Designing a nanobody against a minor capsid protein

The target is a minor capsid protein: MSILADLQVALESLDVPIETGVFSDTAPSKYMVIVPMSDRFDLHSDNLPCIDVQEARISIYSKGSYTALKNQVVQLLLASSFTITARSYIGFEDDTGYYHYNVDVAKHYEIGGN

The starting nanobody, numbered sequentially rather than by an antibody scheme, is: QVQLQESGGGLEQAGDSLRLSCAASGLDIRYYDMGWFRQAPGKEREFVAYITDGIGNTYYTNSVKGRFTISRDNAKNTVYLQMNSLKPEDTAVYYCARGLPPFRMTSPKGASYWGQGTQVTVSS

Modelled complex:
């Protein structure tokens, strides 16, 4: 089970590229990158974990306003049983012209389950 | 203003070790891929290694795998390149750079905010 795969499914309806490697000679005006973060165990019984908590980051890059895309991402994640753990404006990249905004998420997976 | 400042270069003998540092200011390295490139005299700048944001997966050009290790210290806002078992062909100016996520840092196209570089010279 993978939060990365589940995020790709949850966000595919946005018709905004999710990072898949090298774009040719031009980058899109808007795109997202799914970044793996740490995993941790939680909800222990007798000091043995019951839940695998996987964390990931969605990095949003937009040459224009990012607000509509950021709101759509948040709505889809809330509808899809993800926990949003942070939302942060990171900055404007002077050299590329992209605004950079991050949405951090977590999802719980049962240990031994699929 | 974003600045990347490389340090730690020098003259070494083949087989020696050296650690390069890249101190960043005006940017928080925890939110970006970070990497090293190098440029030998008369050659184009080539990819050496990069480390991804988040969990920090690492990638290396084939000629340095098993000898070089990239790492970062987010608290010090600094990226490192540990270079072991140096060879004369490692002689180059080494540059630190920040990644451009839709492009991988396996070419200069995938990198920005280049530092000034630090010279590494390995004698035979």
């Amino acid at each position: 089970m993978s939060i990365l795969a589940d995020l790709q499914v949850a966000l595919e309806s946005l018709d905004v590229p999710i990072e898949t490697g090298v774009f040719s000679d031009t980058a899109p005006s808007k795109y997202m990158v799914i970044v793996p973060m740490s995993d941790r165990f939680d909800l222990h019984s007798d000091n043995l974990p019951c839940i695998d908590v996987q964390e990931a980051r969605i990095s949003i890059y937009s040459k224009g306003s990012y607000t509509a895309l950021k709101n759509q991402v948040v709505q889809l994640l809330l509808a899809s049983s993800f926990t949003i753990t942070a939302r942060s404006y990171i900055g404007f990249e002077d050299d590329t012209g992209y605004y950079h905004y991050n949405v951090d998420v977590a999802k719980h997976y049962e240990i031994g389950g699929n | 203003q974003v600045q990347l400042q490389e340090s730690g270069g020098g003259l070494e003998q083949a087989g020696d070790s050296l650690r390069l540092s890249c101190a960043a200011s005006g940017l928080d390295i925890r939110y970006y891929d970070m990497g090293w490139f190098r440029q030998a005299p008369g050659k184009e700048r080539e990819f050496v290694a990069y480390i991804t944001d988040g969990i920090g997966n690492t990638y290396y050009t084939n000629s340095v795998k098993g000898r070089f290790t990239i790492s970062r210290d987010n608290a010090k806002n600094t990226v490192y390149l540990q270079m072991n078992s140096l060879k004369p062909e490692d002689t180059a100016v080494y540059y630190c750079a920040r990644g451009l996520p839709p492009f991988r840092m396996t070419s200069p196209k995938g990198a920005s905010y280049w530092g000034q570089g630090t010279q590494v010279t390995v004698s035979s």

All structures and binding outcomes here are computed predictions, and none comes from an experiment.

Is binding better after P101→W + Y113→H in the binder's CDR3, or not? Not. It is predicted to be worse, so the starting design remains the baseline. P101 rests against target Y31 and Y61, while Y113 touches and hydrogen-bonds to target D95. The variant has no reliable pose. Tryptophan may crowd the tyrosines, or histidine may fall short of D95.

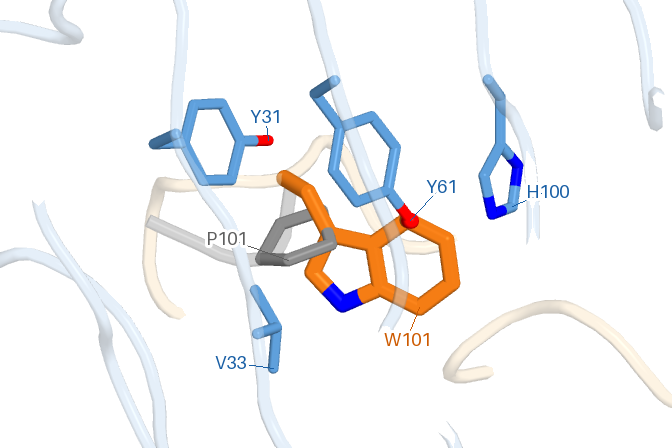
P101→W is shown with the old side chain in gray, the new one in orange, and target Y31, V33, Y61 and H100 in blue. Dashes in these pictures mark polar contacts in a single prediction; the description keeps to bonds found in a majority of the models.

True or false: G54→I + R98→M would cost the binder some binding. True, predicted binding falls sharply, and the pair is dropped. G54 in CDR2 only grazes target V35, P36 and M37, while R98 in CDR3 forms a salt bridge with target E93. The new contacts are uncertain, but methionine cannot supply that charge, and isoleucine adds bulk close to a target strand.

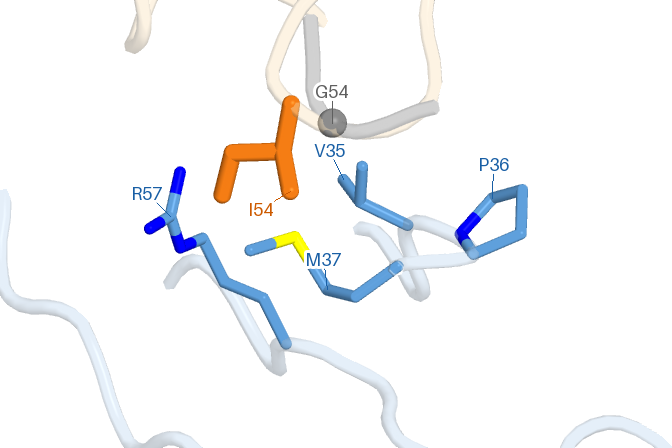
G54→I is overlaid on the baseline pose beside target V35, P36, M37 and R57.

Does P101→L favour binding or disfavour it? It disfavours it in the prediction, and proline stays. The fit against target Y31 and Y61 gives way to an uncertain pose. Since neither leucine here nor tryptophan earlier yields an improvement, proline's compact ring or its restraint on the loop may matter more than extra hydrophobic surface.

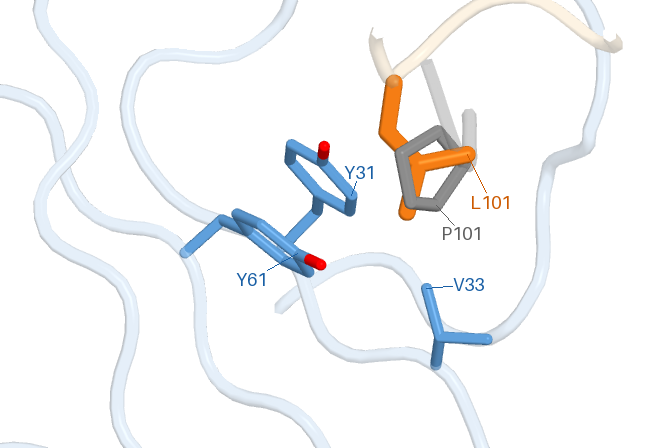
P101→L is shown with target Y31, V33 and Y61.

How does D53→E + R98→S stack up against the baseline? It is far behind on predicted binding and is set aside. D53 in CDR2 lies against target V35, and R98 pairs with target E93. The variant cannot be placed with confidence. Glutamate preserves the charge at 53 whereas serine removes it at 98, making the latter the likelier cause.

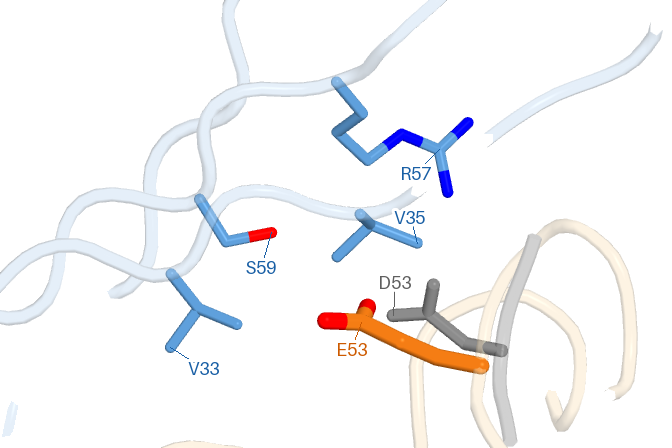
D53→E is overlaid on the baseline pose near target V33, V35, R57 and S59.

Is binding better after G54→D + R98→Q, or not? Not. It is computed to be far worse, and the baseline holds. No dependable pose emerges. Glutamine can hydrogen-bond but cannot replace the salt bridge to target E93, and aspartate brings a charge near the nonpolar target residues V35, P36 and M37. Either could contribute.

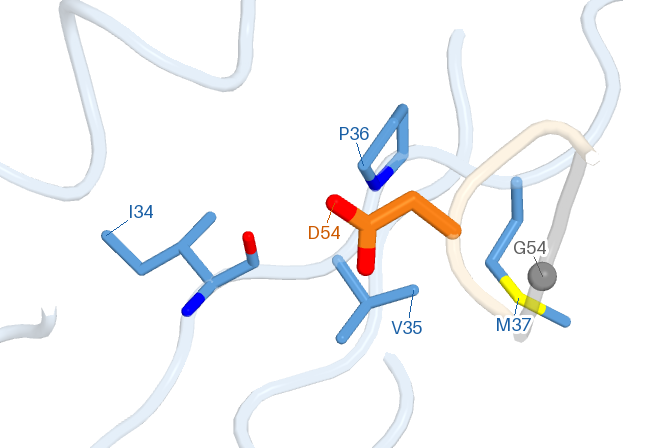
G54→D is laid onto the baseline pose beside target I34, V35, P36 and M37.

True or false: K109→S would cost the binder some binding. False, predicted binding is about the same, though the baseline keeps lysine. K109 in CDR3 touches target D25 and forms a salt bridge with it, whereas serine makes no lasting contact. Binder Y113 gains a hydrogen bond to target D94, which may compensate, or the bridge may simply be worth little.

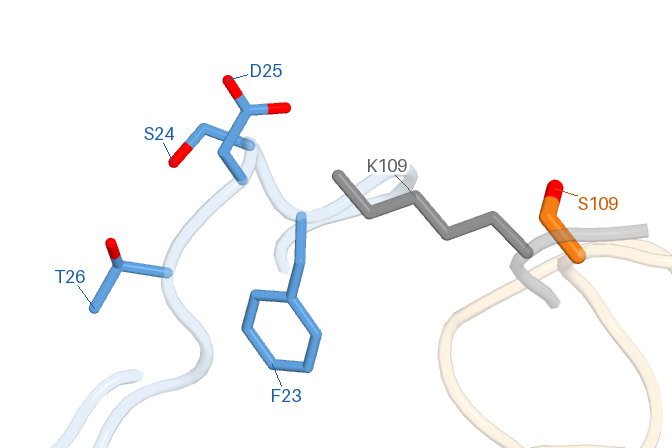
K109→S is shown with target F23, S24, D25 and T26.

Does R98→T + S112→A favour binding or disfavour it? It strongly disfavours predicted binding, and neither substitution is kept. Threonine lacks the reach and charge to pair with target E93, while alanine removes a hydroxyl from a CDR3 residue that skims target D95. The pose is unresolved, but the repeated losses point toward R98.

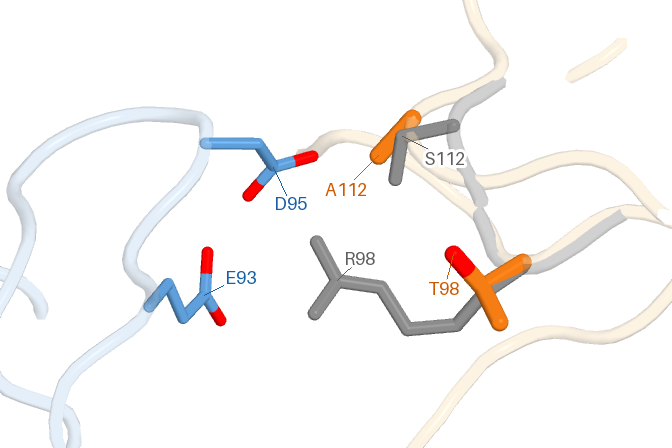
R98→T + S112→A is overlaid on the baseline pose with target E93 and D95.

How does D53→E alone stack up against the baseline? It is ahead on predicted binding and becomes the new baseline. Glutamate keeps the contact with target V35 and adds a salt bridge to target R57, probably because its extra methylene brings the charge within reach. This also implicates R98→S in the earlier round that combined the two.

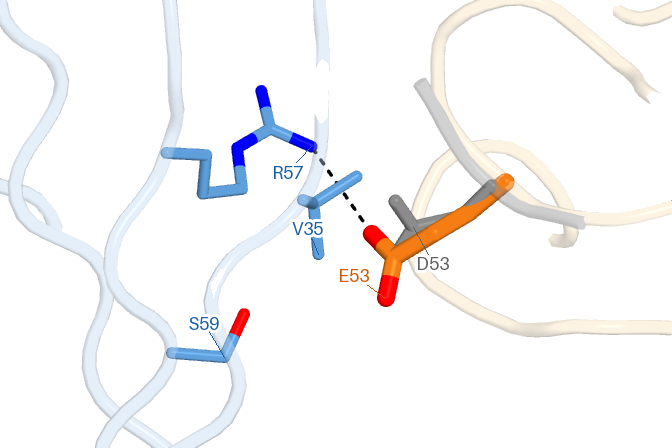
D53→E is shown with target V35, R57 and S59.

Is binding better after Y32→G, or not? Not. It is predicted to be far worse, so tyrosine stays. In the baseline, this CDR1 residue leans on target H100 and hydrogen-bonds to both H100 and E93. Glycine offers neither ring nor hydroxyl and may loosen the loop, which could explain why no convincing pose remains.

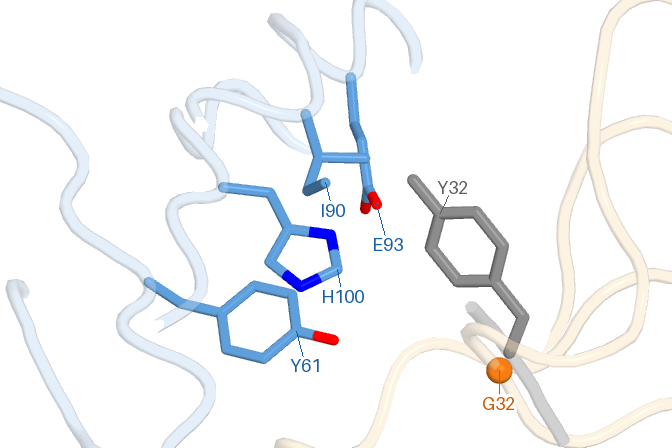
Y32→G is shown with target Y61, I90, E93 and H100.

True or false: E53→Y + F103→V would cost the binder some binding. True, the predicted loss is large, and the pair is discarded. Tyrosine gives up the charge that pairs with target R57. Valine has less surface than F103 in CDR3, which lies against target F23, S24 and A27. The new pose is uncertain, and the two effects cannot be separated.

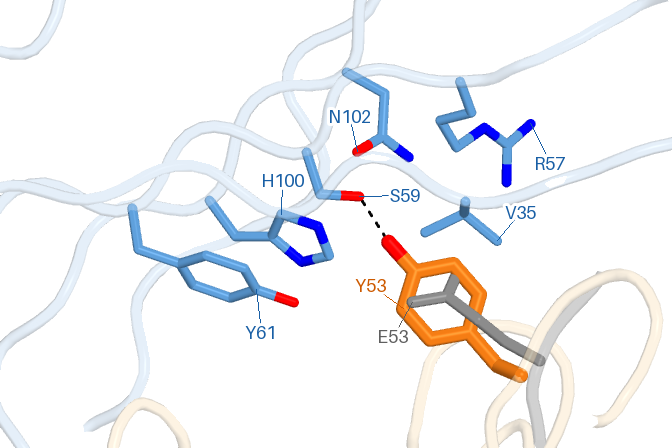
E53→Y is shown with target V35, R57, S59, Y61, H100 and N102.

Does I55→Y + F103→Q favour binding or disfavour it? It favours it in the prediction, and both enter the baseline. I55 in CDR2 contacts target P36 and M37, with a backbone hydrogen bond to P36. Tyrosine lacks that bond in this model but extends the packing to target S38 and hydrogen-bonds to D39, as suits a long side chain with a polar tip.

Meanwhile, Q103 meets target V22 instead of F23, S24 and A27. The backbone of binder P101 gains a hydrogen bond to target Y31, and binder P102 trades target A27 for E19. With both loops changing, neither substitution can take sole credit.

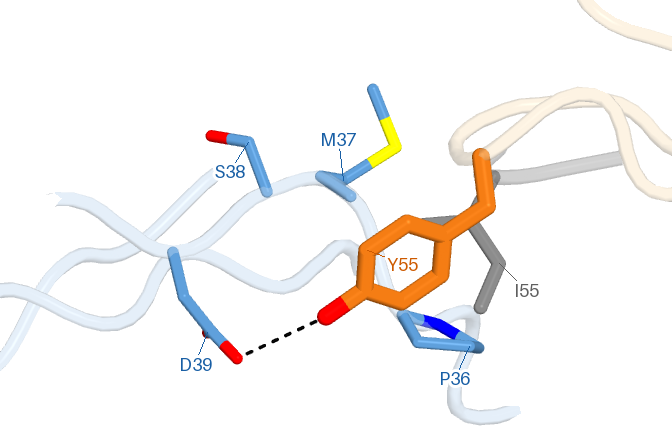
I55→Y is shown with target P36, M37, S38 and D39.

How does P102→W + Q103→F stack up against the baseline? It is ahead on computed binding, and both are carried forward. P102 in CDR3 touches target E19, T20, G21, F23 and Y31. Tryptophan keeps E19 and Y31 and reaches P17, A27 and P28, whose nonpolar side chains plausibly suit its broad ring.

The restored F103 leaves target V22 for A27, and binder K109 regains its salt bridge to target D25, along with a hydrogen bond to that residue's backbone. Binder P101 loses its hydrogen bond to target Y31. The gain belongs to the two substitutions together.

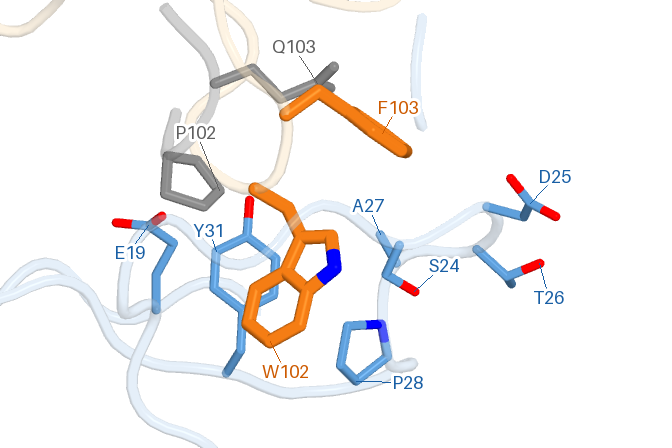
P102→W + Q103→F is shown with target E19, S24, D25, T26, A27, P28 and Y31.

Is binding better after Y32→N + R98→N, or not? Not. The prediction is far worse, and the baseline stands. R98 now bridges to both target E93 and D95, while Y32 touches and hydrogen-bonds to target E93 and H100. The variant has no trustworthy pose, and short, neutral asparagines probably cannot rebuild this network.

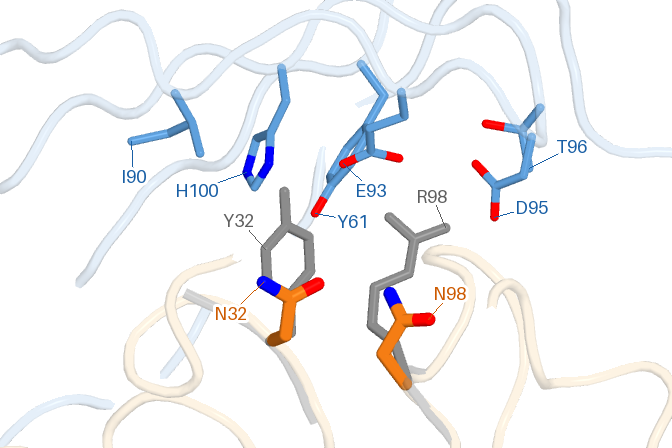
Y32→N + R98→N is overlaid on the baseline pose with target Y61, I90, E93, D95, T96 and H100.

True or false: F103→M would cost the binder some binding. True, predicted binding drops, so phenylalanine is retained. Its contact with target A27 is replaced by a glancing approach to S24 and D25. Binder W102 also loses target P17, E19 and P28, suggesting that F103 helps position its neighbour. New contacts from W102 to target T96, Y55 to target D39 and S112 to target D95 apparently do not compensate.

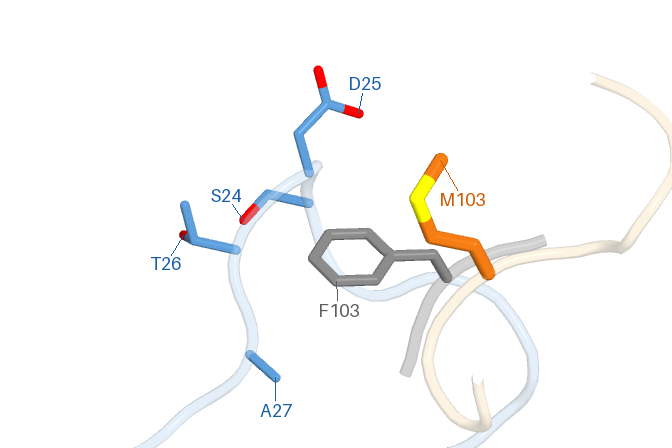
F103→M is shown with target S24, D25, T26 and A27.

Does G54→S + R98→I favour binding or disfavour it? It heavily disfavours modelled binding, leaving the baseline unchanged. Isoleucine cannot form salt bridges with target E93 and D95, and serine adds a side chain where glycine brushes target P36 and M37. No pose is well supported, but the outcome matches every other round that removes R98.

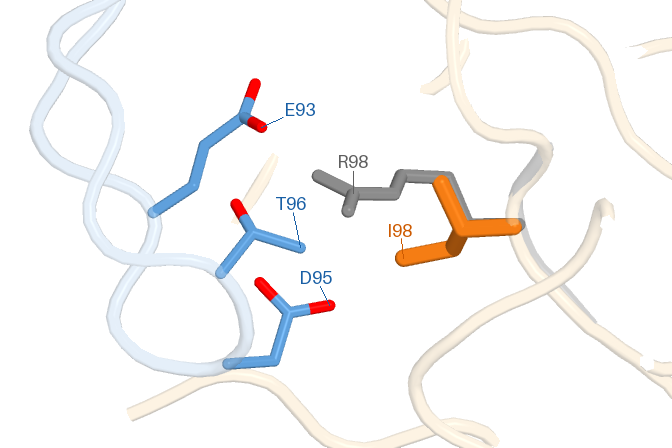
R98→I is laid onto the baseline pose beside target E93, D95 and T96.

How does Y55→R + W102→G stack up against the baseline? It is far behind on predicted binding and is not adopted. Y55 lies along target P36 and S38, whereas arginine contacts P36, hydrogen-bonds to the M37 backbone and forms a salt bridge with D39. G102 makes a backbone hydrogen bond with target F23, and binder P101 regains its bond to target Y31.

However, all the tryptophan's packing disappears, F103 leaves target A27, and K109 loses its packing and hydrogen bond with target D25. The new polar contacts seem a poor exchange, although neither substitution is tested alone.

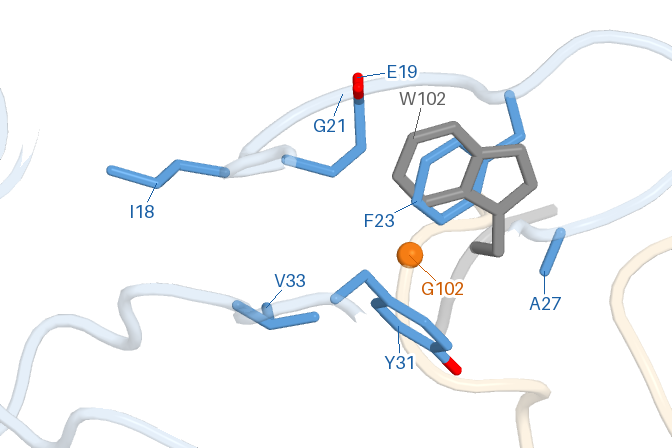
W102→G is shown with target I18, E19, G21, F23, A27, Y31 and V33.

The best design overall carries D53→E + I55→Y + P102→W. It has a confidently modelled interface and is predicted to bind far better than the starting nanobody.

Its sequence is: QVQLQESGGGLEQAGDSLRLSCAASGLDIRYYDMGWFRQAPGKEREFVAYITEGYGNTYYTNSVKGRFTISRDNAKNTVYLQMNSLKPEDTAVYYCARGLPWFRMTSPKGASYWGQGTQVTVSS

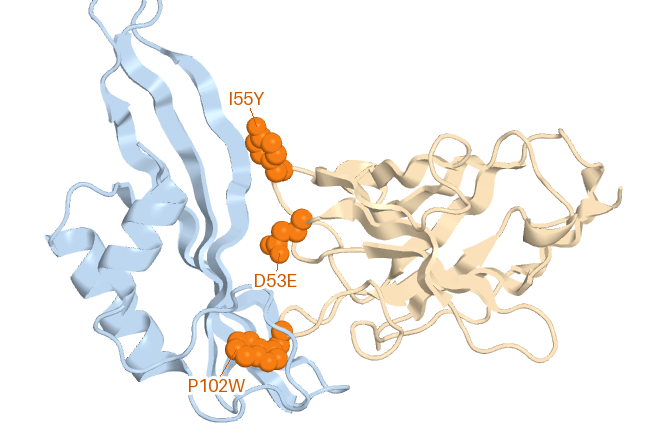
The whole final complex shows the target in pale blue and the binder in pale orange, with side chains that differ from the start as orange spheres.

For this target, the predictions favour a binder with arginine at 98 facing target E93 and D95, and tyrosine at 32 engaging target E93 and H100. In CDR2, they favour an acid at 53 long enough to reach target R57. In CDR3, they favour compact proline at 101 against target Y61 and phenylalanine at 103 against target A27. Large aromatics also appear to suit 55, along target P36 and S38, and 102, across target P17, E19, A27, P28 and Y31, although each arrives with a second substitution.

The predictions argue against removing the charge at 98, stripping the ring from 32 or 102, enlarging 101, or putting flexible methionine at 103 beside W102. Binder G54, S112 and Y113 change only in pairs that lose ground, so their own preferences remain open. A salt bridge alone is no promise of better predicted binding: the one from E53 accompanies a gain, the one from K109 is dispensable in the starting design, and the one from R55 does not rescue a variant that gives up its aromatic packing.